# Side-chain swaps in a nanobody against RecX

The target was the regulatory protein RecX from Veillonellaceae.

Target sequence: MKRASLSPEDQVRSIHFKYEIPEDRVQAALDRGFRFGDVDQAALLSCLSEASMEDILAMRKDDPWGVIKKKLGLTAAVYEKTYLLHRAERLERFYGISAQRALTLLEEGYSNHWIRLAYLLEQHTGVKTEDIVHSRKKSEKWKPWAERVLHVSPEDFTAWIAETRNPSLAKKQ

Starting nanobody, numbered sequentially along the chain: QLQLVESGGGLVQAGGSMRLSCAASRNPFTYKMGWHRQAPGKQRELVAKIYLEFTTYADSVKGRFTISRDNTKNTVYLQMNSLKVEDTAVYYCAAINRGTGQKYWGQGTQVTVSS

The predicted pose of the binder on its target:
């Protein structure tokens, strides 16, 4: 049984997209012979700790991932919460909702997409994101719900979503 | 640049209590925050850390000191109870950017415990 593998360029772009590590640093790690799976894991752990991806890859030469996580202080509870914080920080960078508000909603089980759209609606309506996410049921589609409850036309909502479709890490710079 | 300003230090009798405050120039929610202290002639030592809901204490202060935060006021606190003469030191607030490892320090506040 075979799985399609990512091209070298797609491997670099995948890690850059997920962890916001400059492509040249990702490429350099692959060029040094590290496997994609190890670079991907080291990149994730660098988002969750003070260690660089490169320092974590250096540890990988001698240690299994469980030992590396322990050295980084990433017990199961710390790891789980820090991963949610990483997602919250990305929501803040790309869309502007504070990481604290986003983390609370992520802990309640709401997806990045749910939080993103609710915050977009807050920016245009003044209704708090928290109230929006708590009042829309998972079974309801966003546009019909927003039209019924918030009196947002589907045309306006579509336009607002399009305005945010192409966030870039460079825009934060 | 994150800026940290400590306050609340002063003179207190042994057995007394005192609360230190560390005002951050912006919401420190994502930072690892902590208190360190430096007694005369000694090296600076970690007293307490807070990161999200996770706290860590030096053995010498466990059960007597409590670190906490109020993110709406951009402030971290150190509640110090059952103070001892040995707690006399300059207390420094510290912050570590989790993602970069960059460290920031306050100017310190003096705590003096008299017998």
């Amino acid at each position: 049984m075979k799985r399609a593998s990512l091209s070298p360029e797609d491997q670099v772009r995948s890690i850059h997209f997920k962890y916001e590590i400059p492509e040249d640093r990702v490429q350099a790690a692959l060029d040094r012979g590290f496997r994609f799976g190890d670079v991907d894991q080291a990149a994730l752990l660098s988002c969750l700790s003070e260690a660089s991806m490169e320092d974590i890859l250096a540890m990988r030469k001698d240690d299994p991932w469980g030992v590396i996580k322990k050295k980084l202080g990433l017990t199961a509870a710390v790891y789980e919460k820090t991963y949610l914080l990483h997602r919250a920080e990305r929501l803040e960078r790309f869309y502007g909702i504070s990481a604290q508000r986003a983390l609370t909603l992520l802990e309640e089980g709401y997806s990045n997409h749910w939080i993103r759209l609710a915050y977009l609606l807050e920016q245009h309506t003044g209704v708090k994101t928290e109230d929006i996410v708590h009042s829309r049921k998972k079974s309801e589609k966003w546009k019909p719900w927003a039209e019924r409850v918030l009196h947002v036309s589907p045309e306006d909502f579509t336009a607002w979503i399009a305005e945010t479709r192409n966030p870039s890490l460079a825009k934060k710079q | 640049q994150l800026q940290l300003v400590e306050s609340g230090g002063g003179l207190v009798q042994a057995g007394g209590s005192m609360r230190l405050s560390c005002a951050a120039s912006r919401n420190p929610f994502t930072y690892k925050m902590g208190w360190h202290r430096q007694a005369p002639g000694k090296q600076r030592e970690l007293v307490a850390k807070i990161y999200l809901e996770f706290t860590t204490y030096a053995d010498s202060v466990k059960g007597r000191f409590t670190i906490s935060r109020d993110n709406t006021k951009n402030t971290v606190y150190l509640q110090m109870n059952s103070l001892k003469v040995e707690d006399t030191a300059v207390y420094y607030c510290a912050a570590i950017n989790r993602g970069t490892g960059q460290k920031y320090w306050g100017q310190g506040t003096q705590v003096t415990v008299s017998s």

All structures and changes in binding were predicted by computation, and none was checked by measurement.

## Round 1: Phe29His

The binder's Phe29, in CDR1, lay against the target's Leu85, Ala99, Gln100 and Leu103. What Phe29His did to predicted binding was weaken it greatly. No reliable pose emerged, perhaps because histidine is too polar for this largely hydrophobic patch.

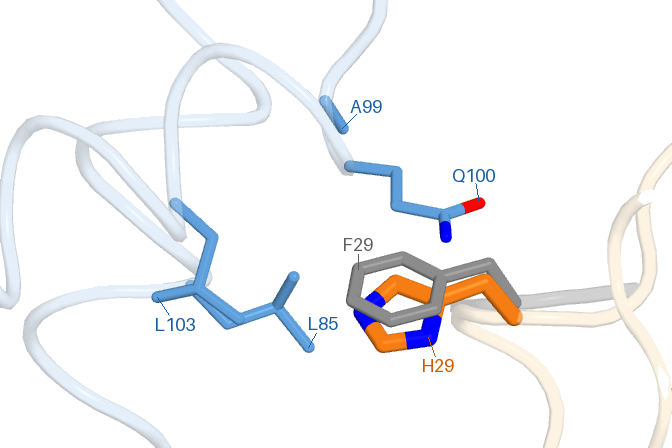
Phe29His overlaid on the parent's pose, with the old side chain gray, the new one orange, and target Leu85, Ala99, Gln100 and Leu103 blue. Throughout, dashed lines are the polar contacts of just the one model drawn; a bond that most other predictions lack is treated as absent in the text.

## Round 2: Phe29Met

Phe29Met replaced the ring on the same patch with a flexible, nonpolar chain. The swap produced much weaker predicted binding. The complex could not be modelled with confidence, suggesting that hydrophobicity without the ring's shape was insufficient.

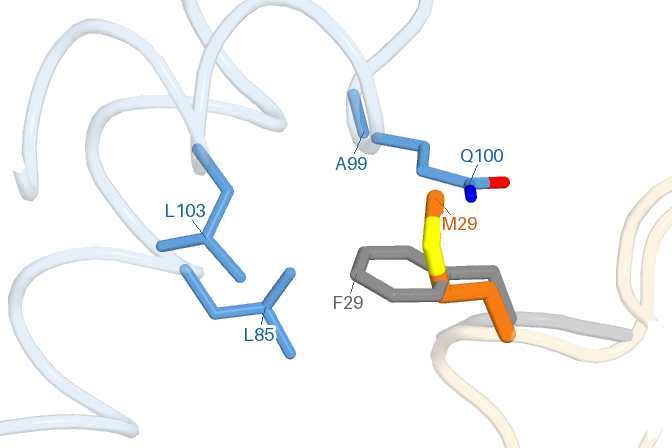
Phe29Met overlaid on the parent's pose, beside target Leu85, Ala99, Gln100 and Leu103.

## Round 3: Tyr51His

Tyr51, in the binder's CDR2, hydrogen-bonded to target Thr82 and packed against it and Leu85. Grafting Tyr51His onto the parent sharply loosened its predicted grip. The variant had no dependable pose, and its smaller, polar ring may have covered Leu85 poorly.

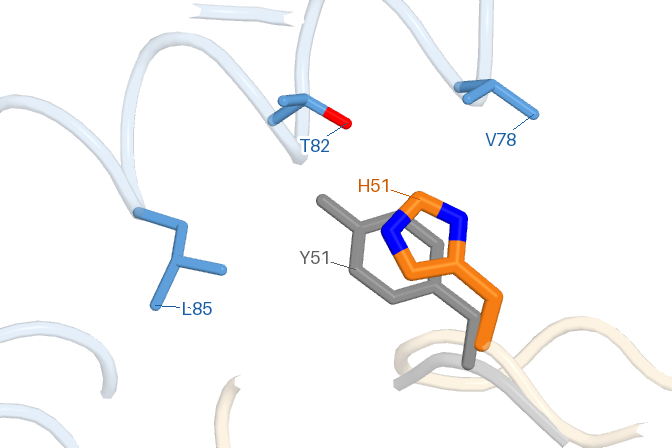
Tyr51His overlaid on the parent's pose, beside target Val78, Thr82 and Leu85.

## Round 4: Tyr51Leu and Ile96Phe

Tyr51Leu removed the ring contacting target Thr82 and Leu85, while Ile96Phe enlarged a CDR3 residue that grazed target Glu50. The variant's predicted affinity stayed roughly level with the parent's, and neither swap was kept. Leu51 lost the hydrogen bond and only brushed Thr82 and Leu85, whereas Phe96 packed against Glu50. A loss and a gain may have cancelled.

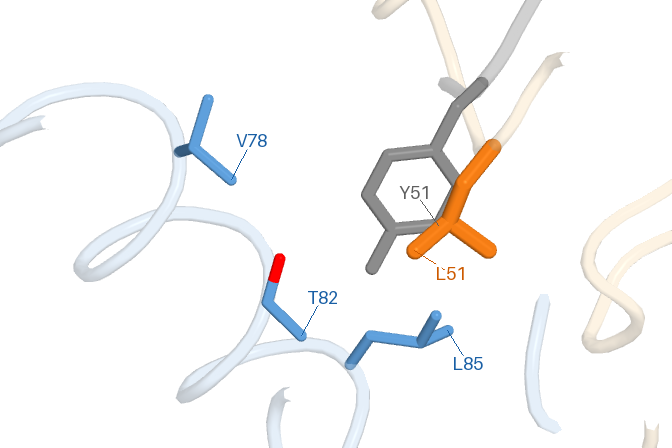
Tyr51Leu beside target Val78, Thr82 and Leu85.

## Round 5: Phe29Trp and Arg98Phe

Phe29Trp enlarged the ring on the hydrophobic patch, and Arg98Phe altered CDR3. Arg98 had formed a salt bridge with target Glu89, hydrogen bonds with the Cys47 and Glu50 backbones, and contacts with Leu48 and Thr82. The pair was predicted to be strongly affinity-reducing. No trustworthy pose remained. Crowding or lost charge pairing could have been responsible, but the two swaps' effects could not be separated.

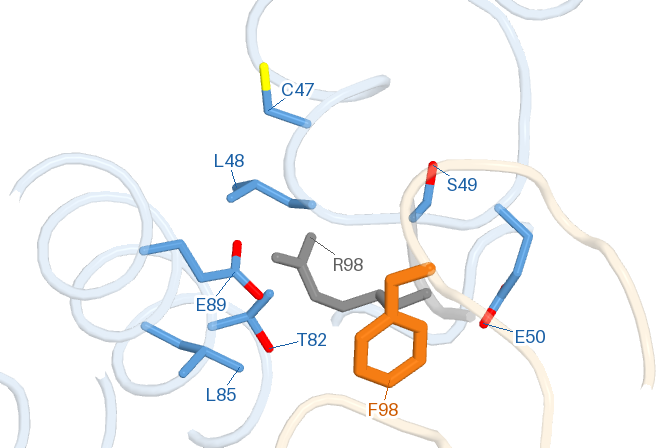
Arg98Phe overlaid on the parent's pose, among target residues including Cys47, Glu50 and Glu89.

## Round 6: Lys32Asn

Lys32, in CDR1, rested against target Glu50 and formed a salt bridge with it. The Lys32Asn variant was expected to bind far less tightly than the parent. Its placement was uncertain. Short, polar asparagine plausibly supplied neither lysine's charge nor its nonpolar packing.

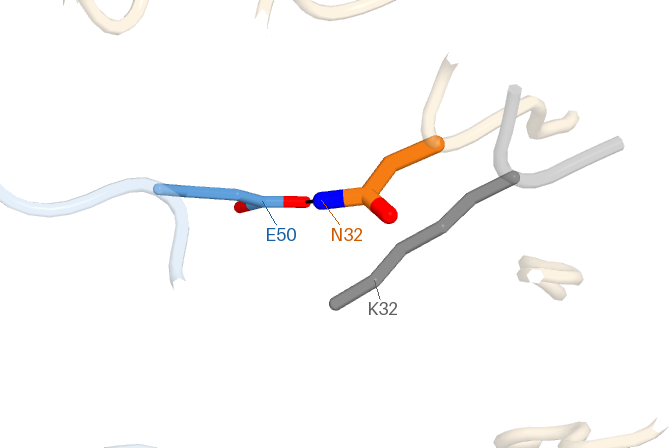
Lys32Asn beside target Glu50.

## Round 7: Phe29Gln

Phe29Gln put an amide in place of the ring touching target Leu85, Ala99, Gln100 and Leu103. Its predicted effect was to weaken binding severely. No convincing complex formed in the model, consistent with the cost of burying a polar group among leucines.

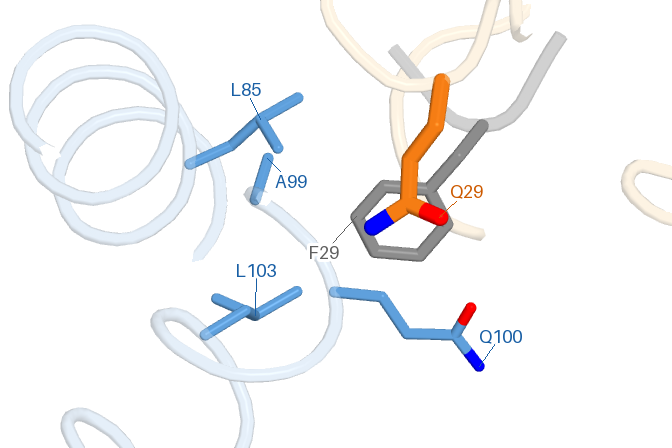
Phe29Gln beside target Leu85, Ala99, Gln100 and Leu103.

## Round 8: Phe29Tyr

Phe29Tyr kept the ring that occupied this patch and added a hydroxyl. What it produced was far weaker computed binding. No pose could be trusted, but the site may have lacked room or a partner for the hydroxyl.

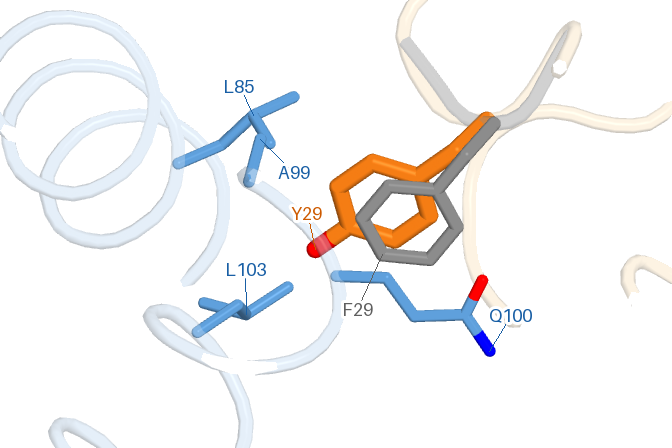
Phe29Tyr overlaid on the parent's pose, beside target Leu85, Ala99, Gln100 and Leu103.

## Round 9: Lys32Thr and Ile96Val

Binder Lys32 paired with target Glu50, which Ile96 touched only lightly. Introducing Lys32Thr and Ile96Val greatly loosened the parent's modelled grip. The new contacts were unresolved. Shortening both side chains may have left Glu50 poorly covered, though neither swap could be blamed alone.

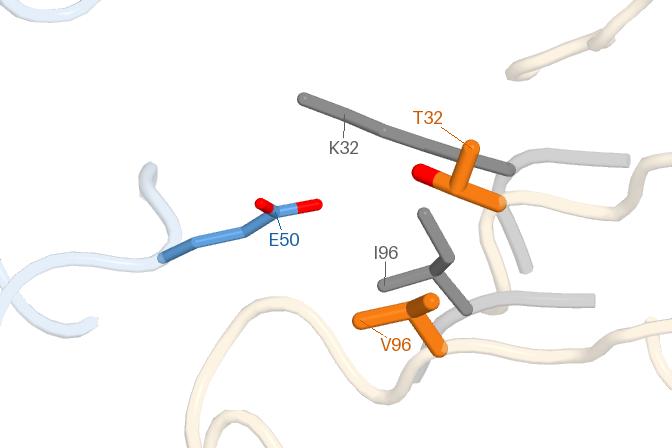
Lys32Thr and Ile96Val beside target Glu50.

## Round 10: Glu53Tyr

Glu53, in CDR2, formed a salt bridge with target Lys81. The Glu53Tyr variant's predicted affinity sank far below the parent's. It found no reliable pose, probably because neutral tyrosine could not replace the charge pair.

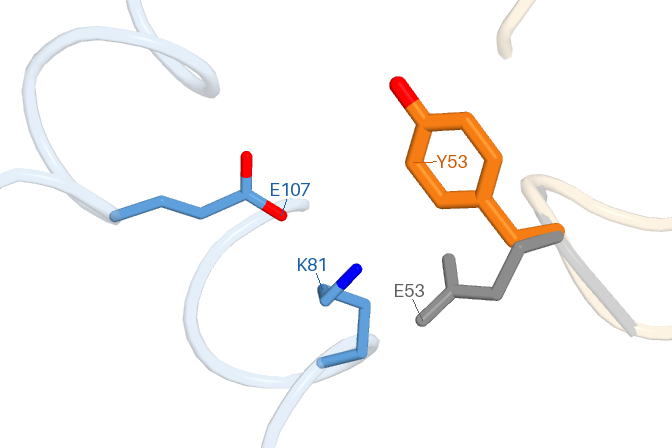
Glu53Tyr overlaid on the parent's pose, beside target Lys81 and Glu107.

## Round 11: Gly101Glu

Gly101, in CDR3, made only glancing contact with target Glu50. Gly101Glu was computed to be strongly affinity-reducing. The bound arrangement was uncertain, but repulsion between the new carboxylate and Glu50 was a plausible cause.

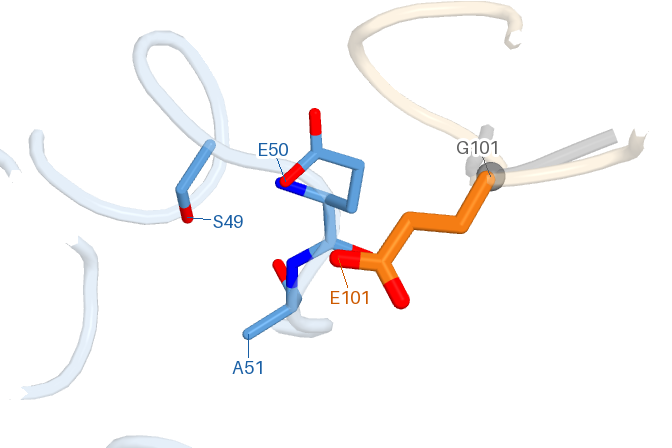
Gly101Glu overlaid on the parent's pose, beside target Ser49, Glu50 and Ala51.

## Round 12: Phe54Tyr

Phe54, in CDR2, sat against Ala77, Val78 and Lys81 on a target helix. The Phe54Tyr variant was expected to bind much less tightly than the parent. It gave no dependable pose, possibly because the hydroxyl was ill suited to a mostly nonpolar contact.

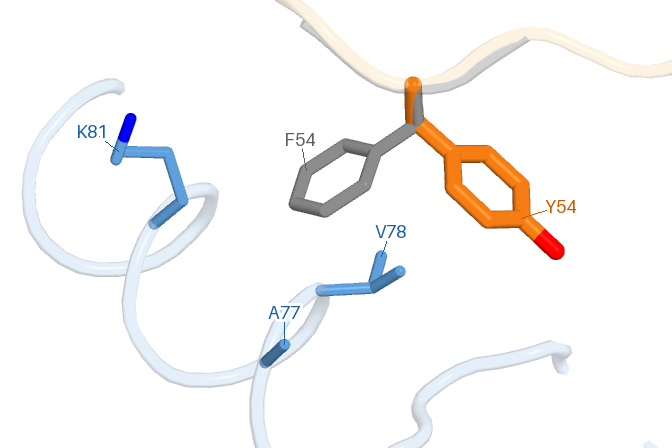
Phe54Tyr overlaid on the parent's pose, beside target Ala77, Val78 and Lys81.

## Round 13: Tyr51Leu and Gly101Lys

Tyr51Leu replaced the ring on target Thr82 and Leu85, and Gly101Lys added a long, positive side chain where glycine had skimmed target Glu50. What the pair did to predicted binding was strengthen it, and this variant became the parent.

Leu51 packed against Leu85, while Lys101 hydrogen-bonded to the backbone of target Ser46 and Ser49. Elsewhere, binder Lys49 gained a salt bridge with Glu50, and binder Arg98 lost contact with Thr82. Lysine's amine suits backbone carbonyls near the end of a helix, which may have helped, although this round did not separate the swaps.

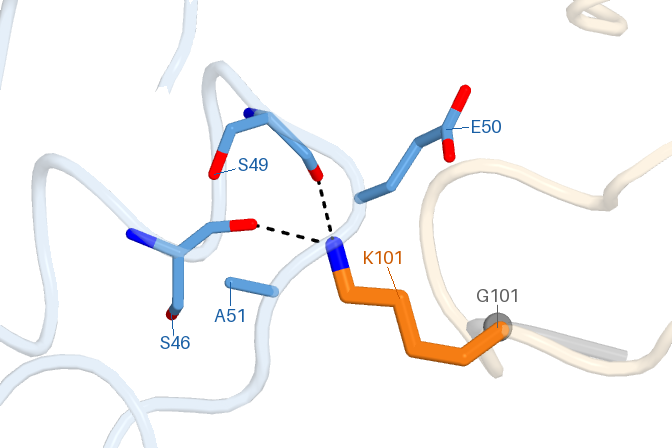
Gly101Lys beside target Ser46, Ser49, Glu50 and Ala51, with the earlier binder overlaid on the variant's pose.

## Round 14: Ile96Phe

In the new parent, Ile96 of CDR3 packed against target Glu50. Ile96Phe produced much tighter predicted binding and was carried forward.

Phe96 still lay against Glu50. Binder Lys101 gained a further hydrogen bond to target Ser46, and binder Arg98 shifted its packing from target Leu85 to Thr82. The broader ring may have seated CDR3 better. This variant differed from that of round 4 only by Gly101Lys, so the lysine also appeared to contribute.

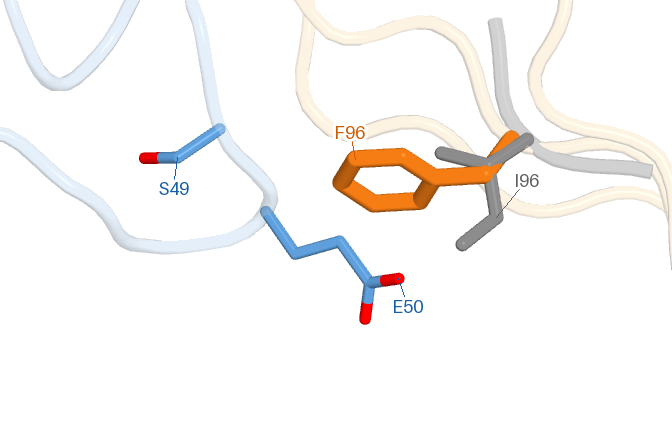
Ile96Phe beside target Ser49 and Glu50.

## Round 15: Gln102Glu

Gln102, in CDR3, had no lasting contact with the target. Grafting Gln102Glu onto the parent left its predicted grip about the same, and the swap was not kept. Glu102 also made no steady contact, which probably explained why its charge mattered little.

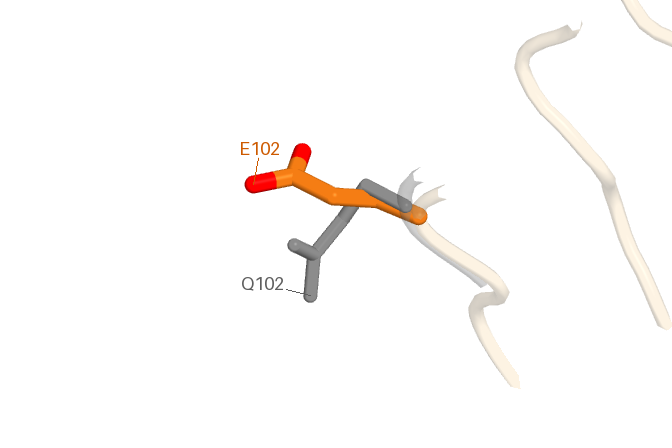
Gln102Glu, with no target residue close enough to be drawn.

## Round 16: Arg98Trp

Binder Arg98 now hydrogen-bonded to the target's Cys47 backbone, touched Thr82 and paired with Glu89. The Arg98Trp variant's computed affinity fell far below the parent's. Trp98 lay against target Leu48 and Ser49 instead, and binder Lys101 lost a hydrogen bond to Ser46. Aromatic packing apparently could not repay the loss of arginine's polar bonds.

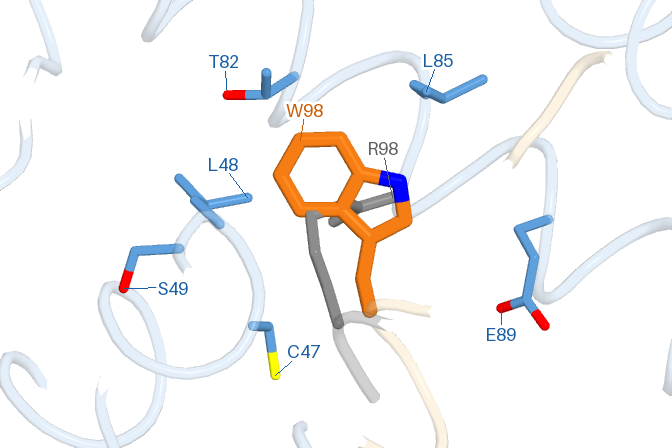
Arg98Trp among target Cys47, Leu48, Ser49, Thr82, Leu85 and Glu89.

## Round 17: Lys32Ile

Binder Lys32 still packed against target Glu50 and formed a salt bridge with it. Lys32Ile was predicted to be affinity-enhancing and was kept.

Ile32 retained the packing without the salt bridge. Binder Glu53 gained packing against target Lys81, as did binder Arg98 against target Ser49. With binder Lys49 already pairing with Glu50, a nonpolar contact may have been worth more than a second charge. Asparagine and threonine had been tried on a parent lacking that pair, so either their polarity or the background could explain the contrast.

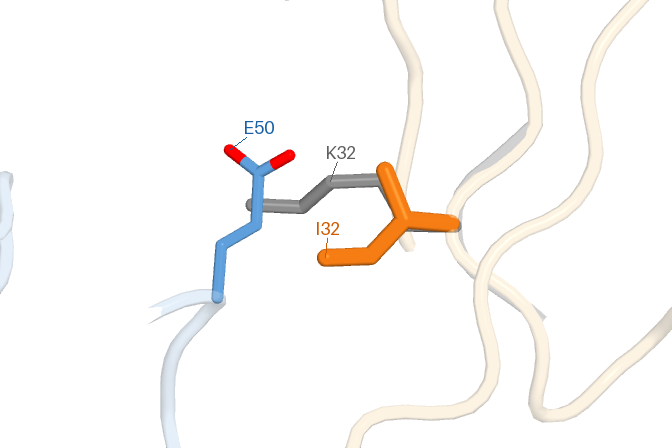
Lys32Ile beside target Glu50.

## What the target wants from a binder

The best design carried Lys32Ile, Tyr51Leu, Ile96Phe and Gly101Lys. It had a confidently modelled interface and was predicted to bind far better than the start.

Final sequence: QLQLVESGGGLVQAGGSMRLSCAASRNPFTYIMGWHRQAPGKQRELVAKILLEFTTYADSVKGRFTISRDNTKNTVYLQMNSLKVEDTAVYYCAAFNRGTKQKYWGQGTQVTVSS

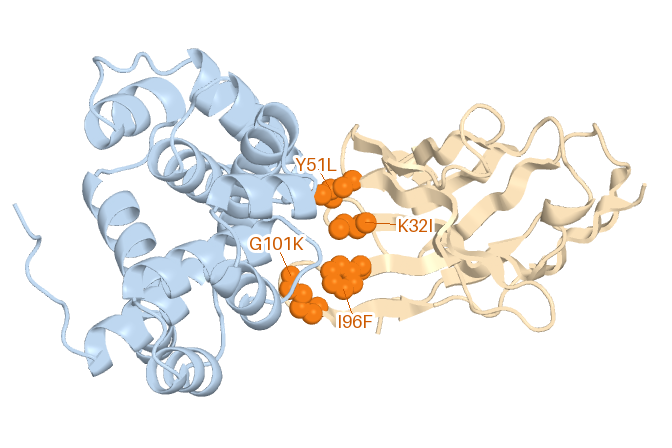
The final complex, with the target pale blue, the binder pale orange and the side chains that differ from the start as orange spheres.

Against the target's helices, the predictions favored phenylalanine at binder position 29, on Leu85, Ala99, Gln100 and Leu103, and at position 54, on Ala77, Val78 and Lys81. Binder Leu51 and Leu52 added packing against Leu85. Two charge pairs appeared worth preserving: binder Glu53 with target Lys81, and binder Arg98 with target Glu89.

Around the target's Glu50 loop, they favored phenylalanine at binder position 96 and lysine at 101, which finally reached the backbone of target Ser46, Ser49 and Ala51. Isoleucine suited position 32 in a design where binder Lys49 paired with Glu50.

The predictions argued against replacing the binder's Phe29, adding a hydroxyl to Phe54, or exchanging Glu53 or Arg98 for aromatic residues. They also disfavored histidine at 51, a negative charge at 101 and, at least in the starting design, a short polar side chain at 32.